Minibinder designs against a cupin type-2 domain protein

The target is a cupin type-2 domain-containing protein from the TACK group.

Target sequence: MKALGELFNIFNKPEYVVRPGIRLRPIYYTDVFMVILFVIEDEVPLHRHLSIQFGLILDGEAIFKIGDREFKVSGNTFYYIPSNVEHSVKVLKKPLYALDFFIPPREDYMKYFKNRSSL

Starting minibinder: MTEEEKELEKMLKAADKLGEKFLVIKIDFSKFSKEQLLEFIRGILGEFIDAMVDEGMDKERLYKIYEEAFNELAN

Co-folded model of the target and the binder:
């Protein structure tokens, strides 16, 4: 966790509430990919999205359901979620800190990078 | 079809081609140095950049985006 947190400068980024129990910090974006740190208290409900996602758990423990497979993850775990594959997260040791990469960038999260008063 | 829609389609096609290779990988990074962690992330993103070039996206532009990102992140 610590080395990756320092590498991606996560400690100096603003934090936004997406919904109760799910916060994010916008880290970096290009026309090709987007990097977001998620801070999750309890769960992320089953959902899917067009962008592929890969990420690393910096701290915490959770059960990831990706398609029909289920994985217990903890700090220093890498995961990959293909395009439009259903996935969910149930946190076991909160909060879960997940550094996520999206290809292409998530349009619904772009506002956290571009708006100075988007609260 | 706009140029933006064409590019999105190429990115998603590239991602689809790589998807089965990366479904889930568990790697213990606790022993990795900062440089080794950066190199792992660069490797993953590099695979997607190469796949996008293979789908016909502009190589020079994509490599510039990739290199600029890692210059920023490495510092």
């Amino acid at each position: 966790m610590k080395a990756l947190g320092e590498l991606f400068n996560i400690f100096n980024k603003p934090e936004y509430v997406v919904r109760p129990g799910i916060r994010l910090r916008p880290i970096y974006y290009t026309d090709v990919f987007m990097v977001i740190l998620f801070v999750i208290e309890d769960e992320v409900p089953l959902h899917r999205h067009l962008s592929i996602q890969f990420g690393l758990i910096l701290d915490g423990e959770a059960i990831f359901k990706i398609g029909d497979r289920e994985f217990k993850v903890s700090g220093n775990t890498f995961y990959y979620i293909p395009s439009n594959v259903e996935h969910s997260v149930k946190v076991l040791k909160k909060p879960l800190y997940a550094l996520d990469f999206f290809i292409p960038p998530r349009e619904d999260y772009m506002k956290y990078f571009k708006n100075r008063s988007s609260l | 079809m706009t140029e933006e829609e064409k590019e999105l389609e190429k990115m998603l096609k590239a991602a689809d081609k790589l998807g089965e290779k990366f479904l889930v990988i568990k790697i213990d990074f606790s022993k990795f140095s900062k440089e080794q962690l950066l190199e792992f992330i660069r490797g993953i993103l590099g695979e997607f950049i190469d796949a996008m070039v293979d789908e016909g996206m502009d190589k020079e532009r994509l490599y510039k985006i990739y290199e600029e990102a890692f210059n920023e992140l490495a510092n």

All structures and outcomes here are model predictions, not experimental results.

Design 1. Status of L23F+L45V: predicted affinity improves over the starting design. Loop residue 23 trades contact with target R69 for a backbone hydrogen bond to target Y80. In helix 2, the shorter V45 keeps target F33 but loses F101, while binder E72 and L73 make new contacts with target Y28. Neither mutation can be credited alone, and both carry forward.

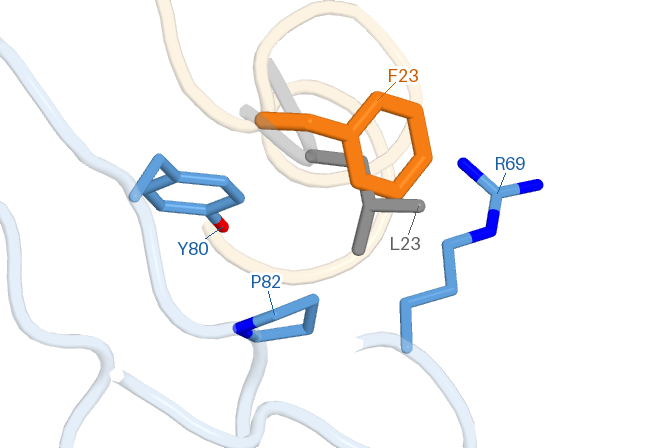
L23F near target R69, Y80 and P82, with the old side chain gray, the new one orange and target residues blue. These views use one predicted model apiece and draw its polar contacts as dashes; the text follows the consensus of the predictions, so the two can differ.

Design 2. Compared with the best design so far, the binder carrying V45L+I65F shows a predicted loss of affinity. It has no reliable pose to inspect. V45 lay against target F33, and I65, in helix 3, against target T30 and V32. The starting design accommodated L45, so the bulky F65 may be what unsettles the pose.

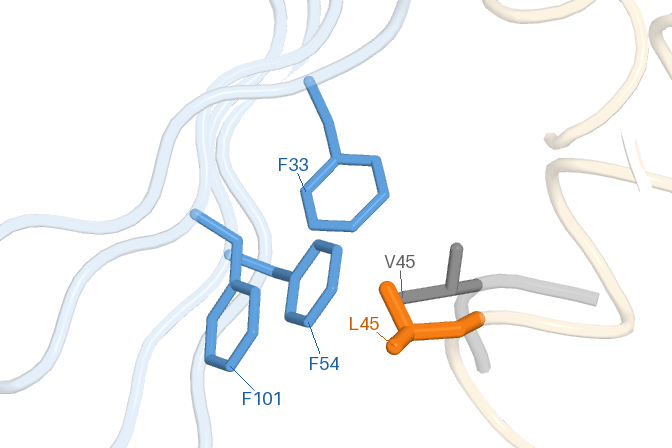
V45L with target F33, F54 and F101.

Design 3. When A15D+A69L is introduced, predicted binding declines sharply. The model cannot place this binder with confidence either. A15, in helix 1, touched target I52, and A69, in helix 3, touched target Y28 and F33. A charge beside the nonpolar I52 could be costly, but its effect cannot be separated from that of L69.

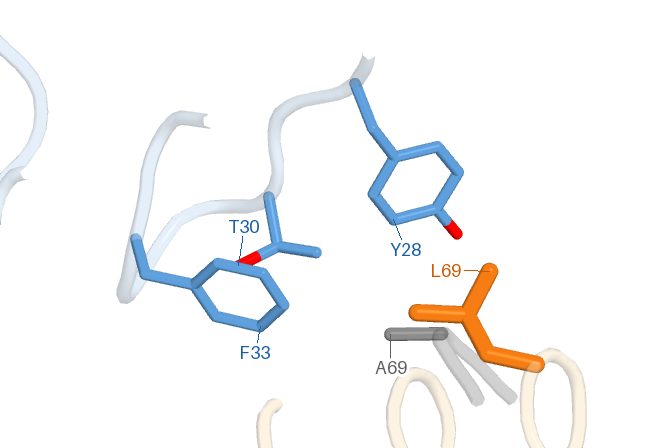
A69L laid onto the earlier design's pose, with target Y28, T30 and F33.

Design 4. With F29L+V45L+A69L included, the binder is expected to underperform the best design so far. Loop residue 29 keeps target L56 and N76 but loses its hydrogen bond to the N76 backbone. L45 adds target F54 and F101, while L69 reaches nothing beyond what alanine did. The hydrogen bonds to target Y80 and Y28 gained in design 1 disappear, perhaps outweighing the extra packing.

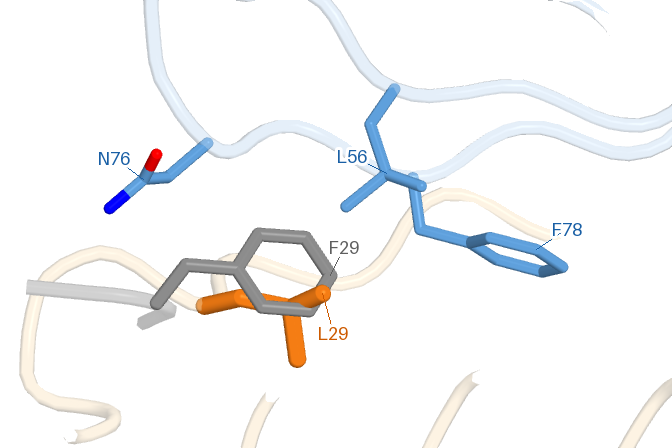
F29L with target L56, N76 and F78, the old binder laid onto the new pose.

Design 5. Swap in F22M+V45L and the binder ends up weaker in the prediction. Loop residue 22 moves from target Y80 to F78. L45 again adds target F54 and F101, and again binder I65 loses target V32 and binder E72 its hydrogen bond to target Y28. Leucine at 45 may displace helix 3, although it is never tested alone.

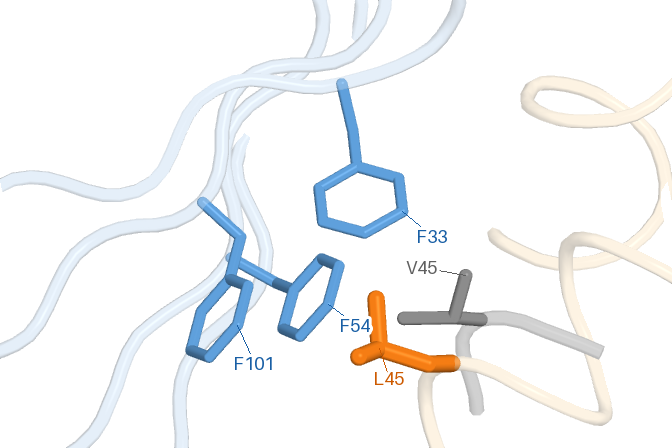
V45L beside target F33, F54 and F101.

Design 6. Predicted effect on affinity, F29L+A69F+E72S+L73M: beneficial. Where A69 met only target Y28 and F33, F69 also reaches F8, V35 and F101 and forms a backbone hydrogen bond with Y28. A ring filling this largely aromatic pocket is the likeliest source of the gain, though it is not isolated. L29 loses target L56, S72 gives up the hydrogen bond to target Y28, and M73, just past helix 3, trades target Y28 for L7. All four mutations carry forward.

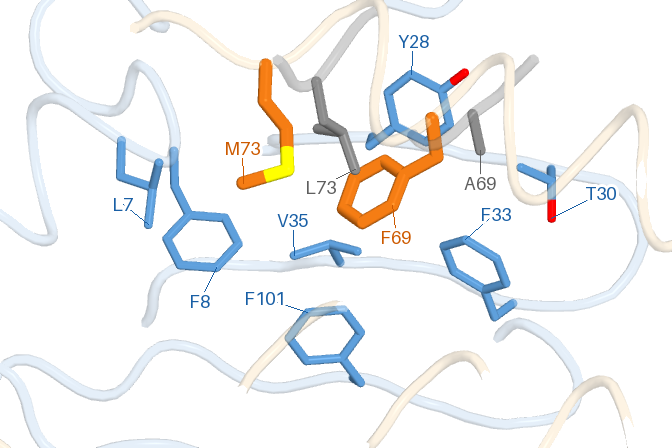
A69F and L73M with target L7, F8, Y28, F33, V35 and F101.

Design 7. Status of M11I+L18V+K26E: predicted affinity improves over the best design so far. In helix 1, I11 keeps target V32 and P104 and adds I103, suggesting that a branched side chain suits this nonpolar patch. Residue 18 has no lasting target contact before or after, and strand residue 26 stays against target T77. Binder F22 also gains target F78. All three mutations are kept.

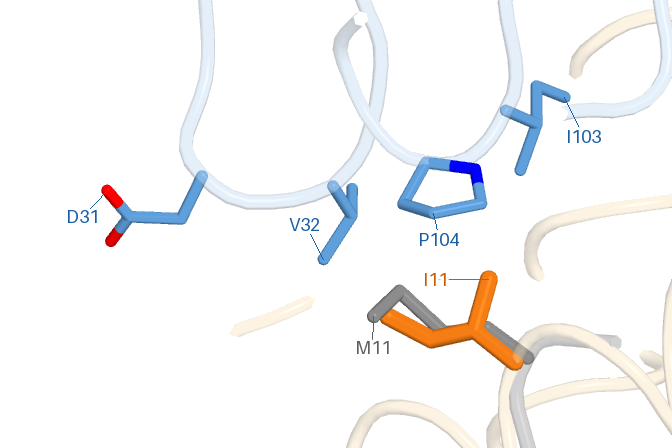
M11I with target D31, V32, I103 and P104.

Design 8. Compared with the best design so far, the binder carrying L12M+F22L+L38I+F69L shows a large predicted loss of affinity. M12 keeps target L50 and P104, but L22 loses target F78, and residue 38, in helix 2, leaves target L7 and only grazes A3 and L4. L69 withdraws from target F8, V35 and F101. Emptying that pocket is probably a major cost.

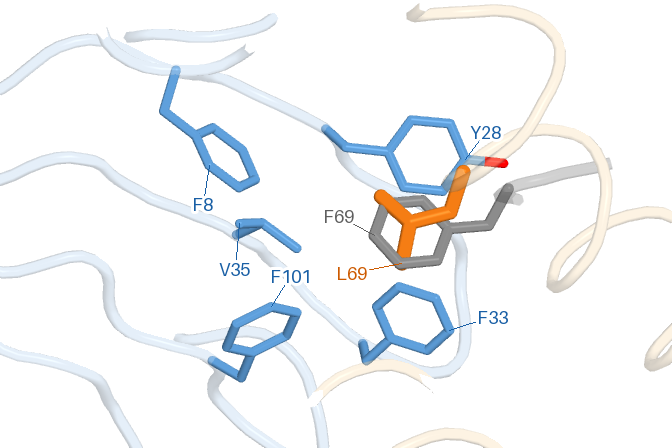
F69L with target F8, Y28, F33, V35 and F101.

Design 9. When L29F+I41A is introduced, predicted binding declines. F29 keeps target L56, adds L4 and still hydrogen bonds to N76, but no longer packs against it. In helix 2, A41 retains target F8 and loses L56. Binder F22, I27 and K34 also shed contacts. The restored ring apparently does not compensate for the smaller side chain at 41, though either mutation could be responsible.

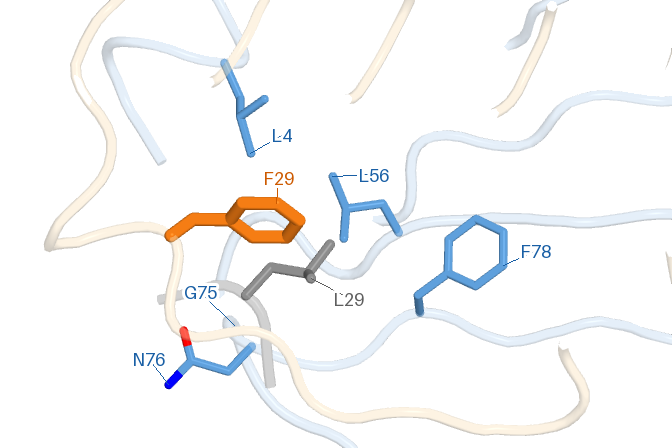
L29F with target L4, L56, G75, N76 and F78.

Design 10. With I25K+M73L included, the binder is expected to outbind the best design so far. Loop residue I25 rested against target R69 and F71, whereas K25 has no persistent partner. L73 touches target L7 and F8, as methionine did. These contacts do not explain the gain. Both mutations carry forward.

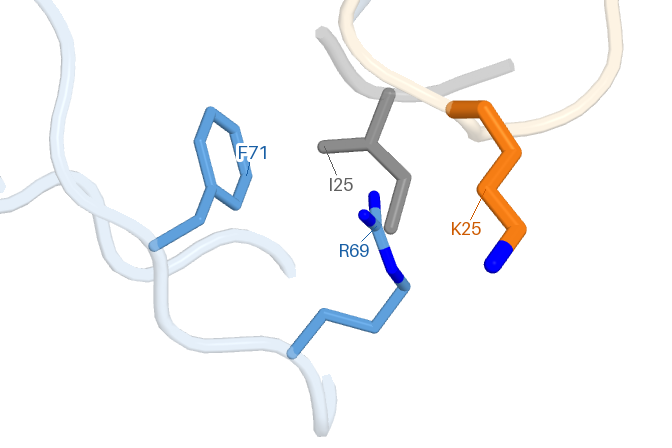
I25K near target R69 and F71.

Design 11. Swap in F48Y+I65V+E68D+L73V and the binder ends up much weaker in the prediction. Y48, in helix 2, still meets target I52, F54 and I103. V65 adds target F33, residue 68 still only brushes target Y28, and V73 keeps target L7 and F8. Binder L29 loses its backbone hydrogen bond to target N76. The contacts hardly explain so large a drop, but burying a hydroxyl in the nonpolar site around 48 may contribute.

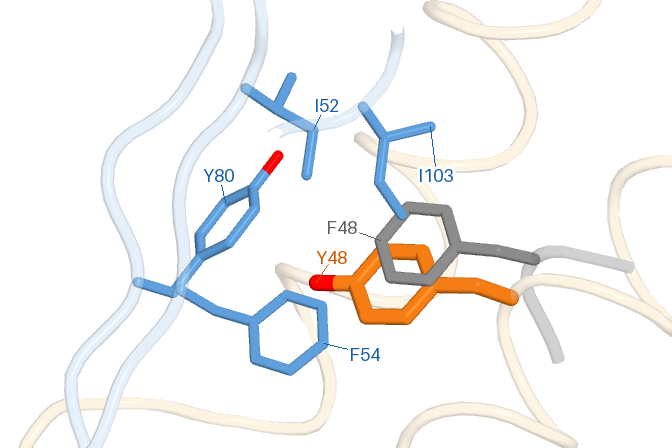
F48Y with target I52, F54, Y80 and I103.

Design 12. Predicted effect on affinity, K25E+I27T+V45A+F48E: strongly detrimental. No dependable pose emerges. K25 had no stable partner, but I27 paired with target F78 through its backbone and packed against it, V45 touched target F33 and F101, and F48 covered target I52, F54 and I103. Making these hydrophobic residues smaller or polar, and especially placing a charge at 48, plausibly undermines the interface core.

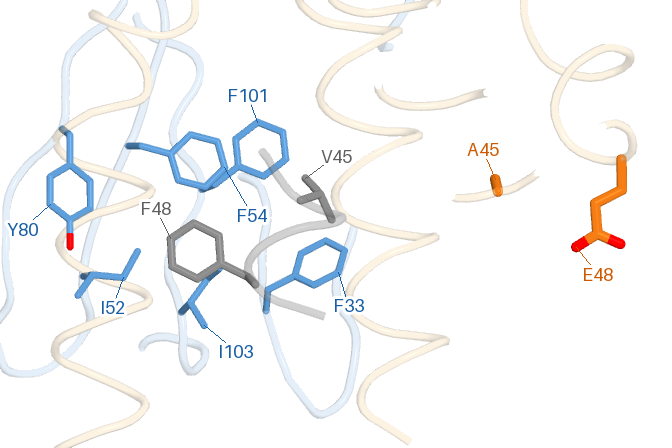
F48E and V45A laid onto the earlier design's pose, with target F33, I52, F54, F101 and I103.

Design 13. Status of A15D+F69L: predicted affinity falls far below that of the best design so far. D15 stays against target I52, adds P82, and hydrogen bonds to Y80 and the S83 backbone. L69 again loses target F8, V35 and F101. The new polar contacts do not rescue the design. Both substitutions also appear in design 3, so D15 may share the blame, but the echo of design 8 points to the missing ring.

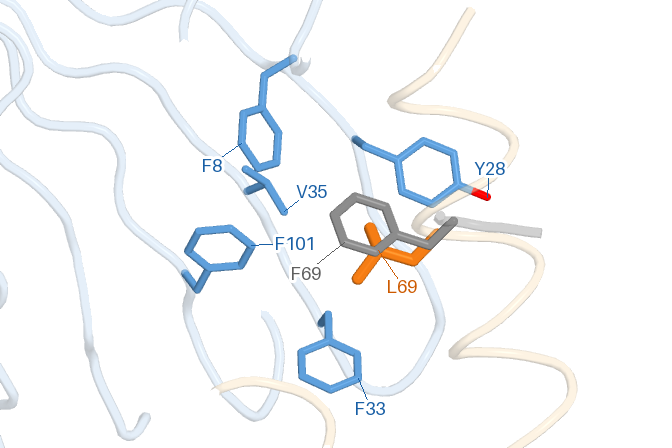
F69L beside target F8, Y28, F33, V35 and F101.

Design 14. Compared with the best design so far, the binder carrying S30E+F40Y+I65A+E68D shows a predicted loss of affinity. Loop residue 30 gives up its faint contact with target G75 and N76. A65 keeps target T30 and V32, and D68 remains marginal at target Y28. In helix 2, Y40 loses the contact phenylalanine made with target F78, and binder I27 loses F78 too. Uncovering that ring is a plausible cause.

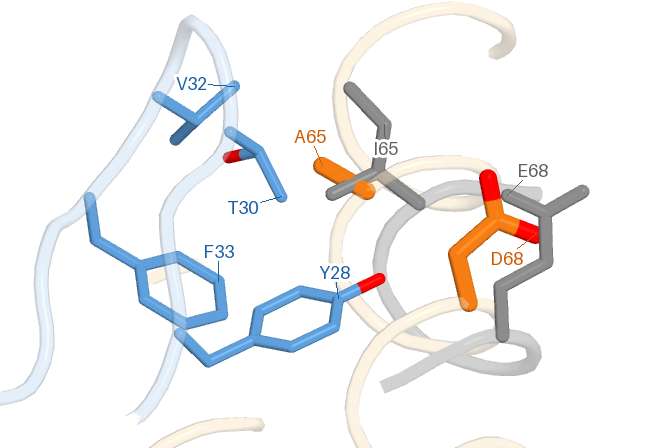
I65A and E68D with target Y28, T30, V32 and F33.

Design 15. When S30L+I41A+F48Y+F69Y is introduced, predicted binding declines steeply. L30 finds no steady partner, A41 loses target F101, and Y48 keeps the neighbors phenylalanine had. Y69 retains target Y28, F33 and V35 but loses F8 and F101, suggesting that the pocket accommodates a hydroxyl poorly. As in design 11, Y48 accompanies the loss of binder L29's backbone bond to target N76.

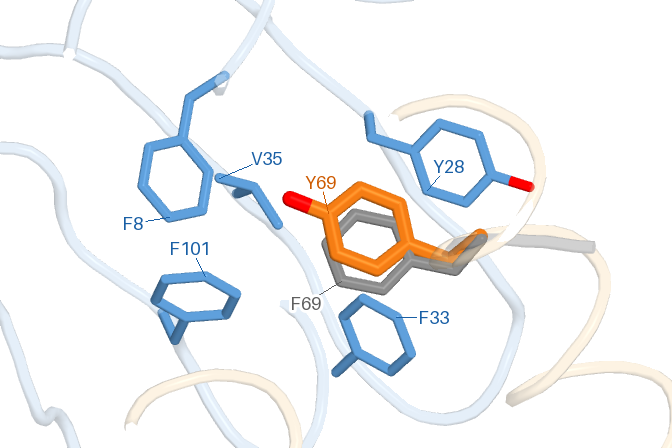
F69Y with target F8, Y28, F33, V35 and F101.

Design 16. With K25E+E26I included, the binder is expected to outbind the best design so far. Where K25 had no partner, E25 forms a salt bridge with target R69, lies against I66 and F71, and pairs with the Y80 backbone. I26 keeps target F71 and adds T77 and Y79. Complementary charge and a strand-favoring hydrophobic residue probably secure this edge together, so the loss in design 12 likely came from its other mutations. Both are kept.

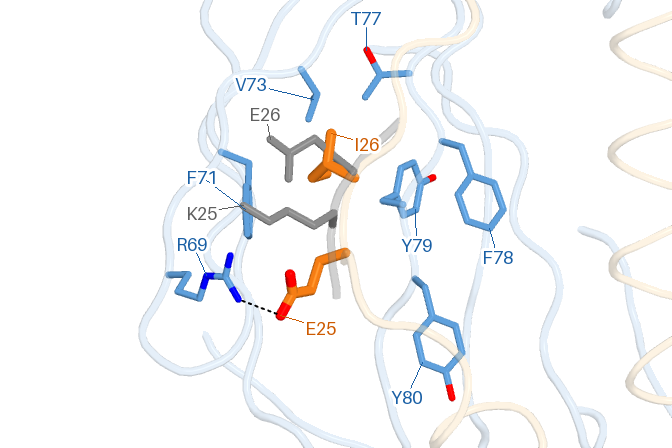
E26I and K25E with target R69, F71, T77, Y79 and Y80.

Design 16 is the best overall, with a confidently modelled interface and predicted binding far better than the starting design's. Its net mutations are M11I+L18V+L23F+I25E+K26I+F29L+L45V+A69F+E72S.

Final sequence: MTEEEKELEKILKAADKVGEKFFVEIIDLSKFSKEQLLEFIRGIVGEFIDAMVDEGMDKERLYKIYEEFFNSLAN

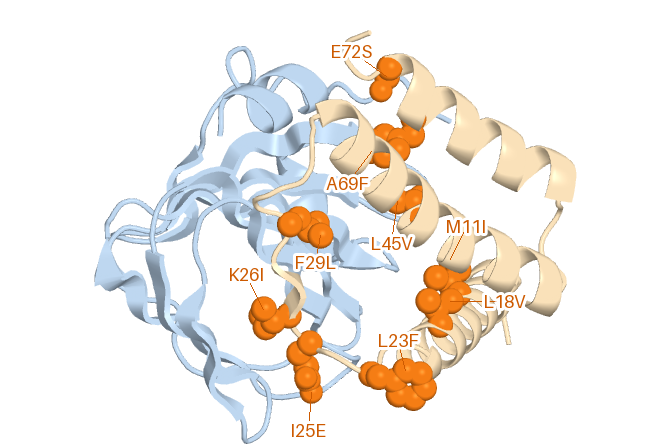
The final complex, with the target pale blue, the binder pale orange and side chains that differ from the start as orange spheres.

The predictions favor a hydrophobic core built on phenylalanines: binder F69 in the pocket of target F8, Y28, F33, V35 and F101, binder F48 against target I52, F54 and I103, and binder F22 and F40 over target F78. Around these they favor aliphatic side chains: isoleucine at 11, 41 and 65, valine at 45 and leucine at 73. Along the target's strand edge, they favor backbone pairing from binder 25, 27 and 29 to target Y80, F78 and N76, with glutamate at 25 facing target R69 and isoleucine at 26.

They disfavor leucine at 45 or 69, tyrosine at 40, 48 or 69, alanine at 41, and acidic residues at 15 or 48. Every design changes several residues at once, so these preferences are inferences, best supported where they recur, as at 45, 48 and 69.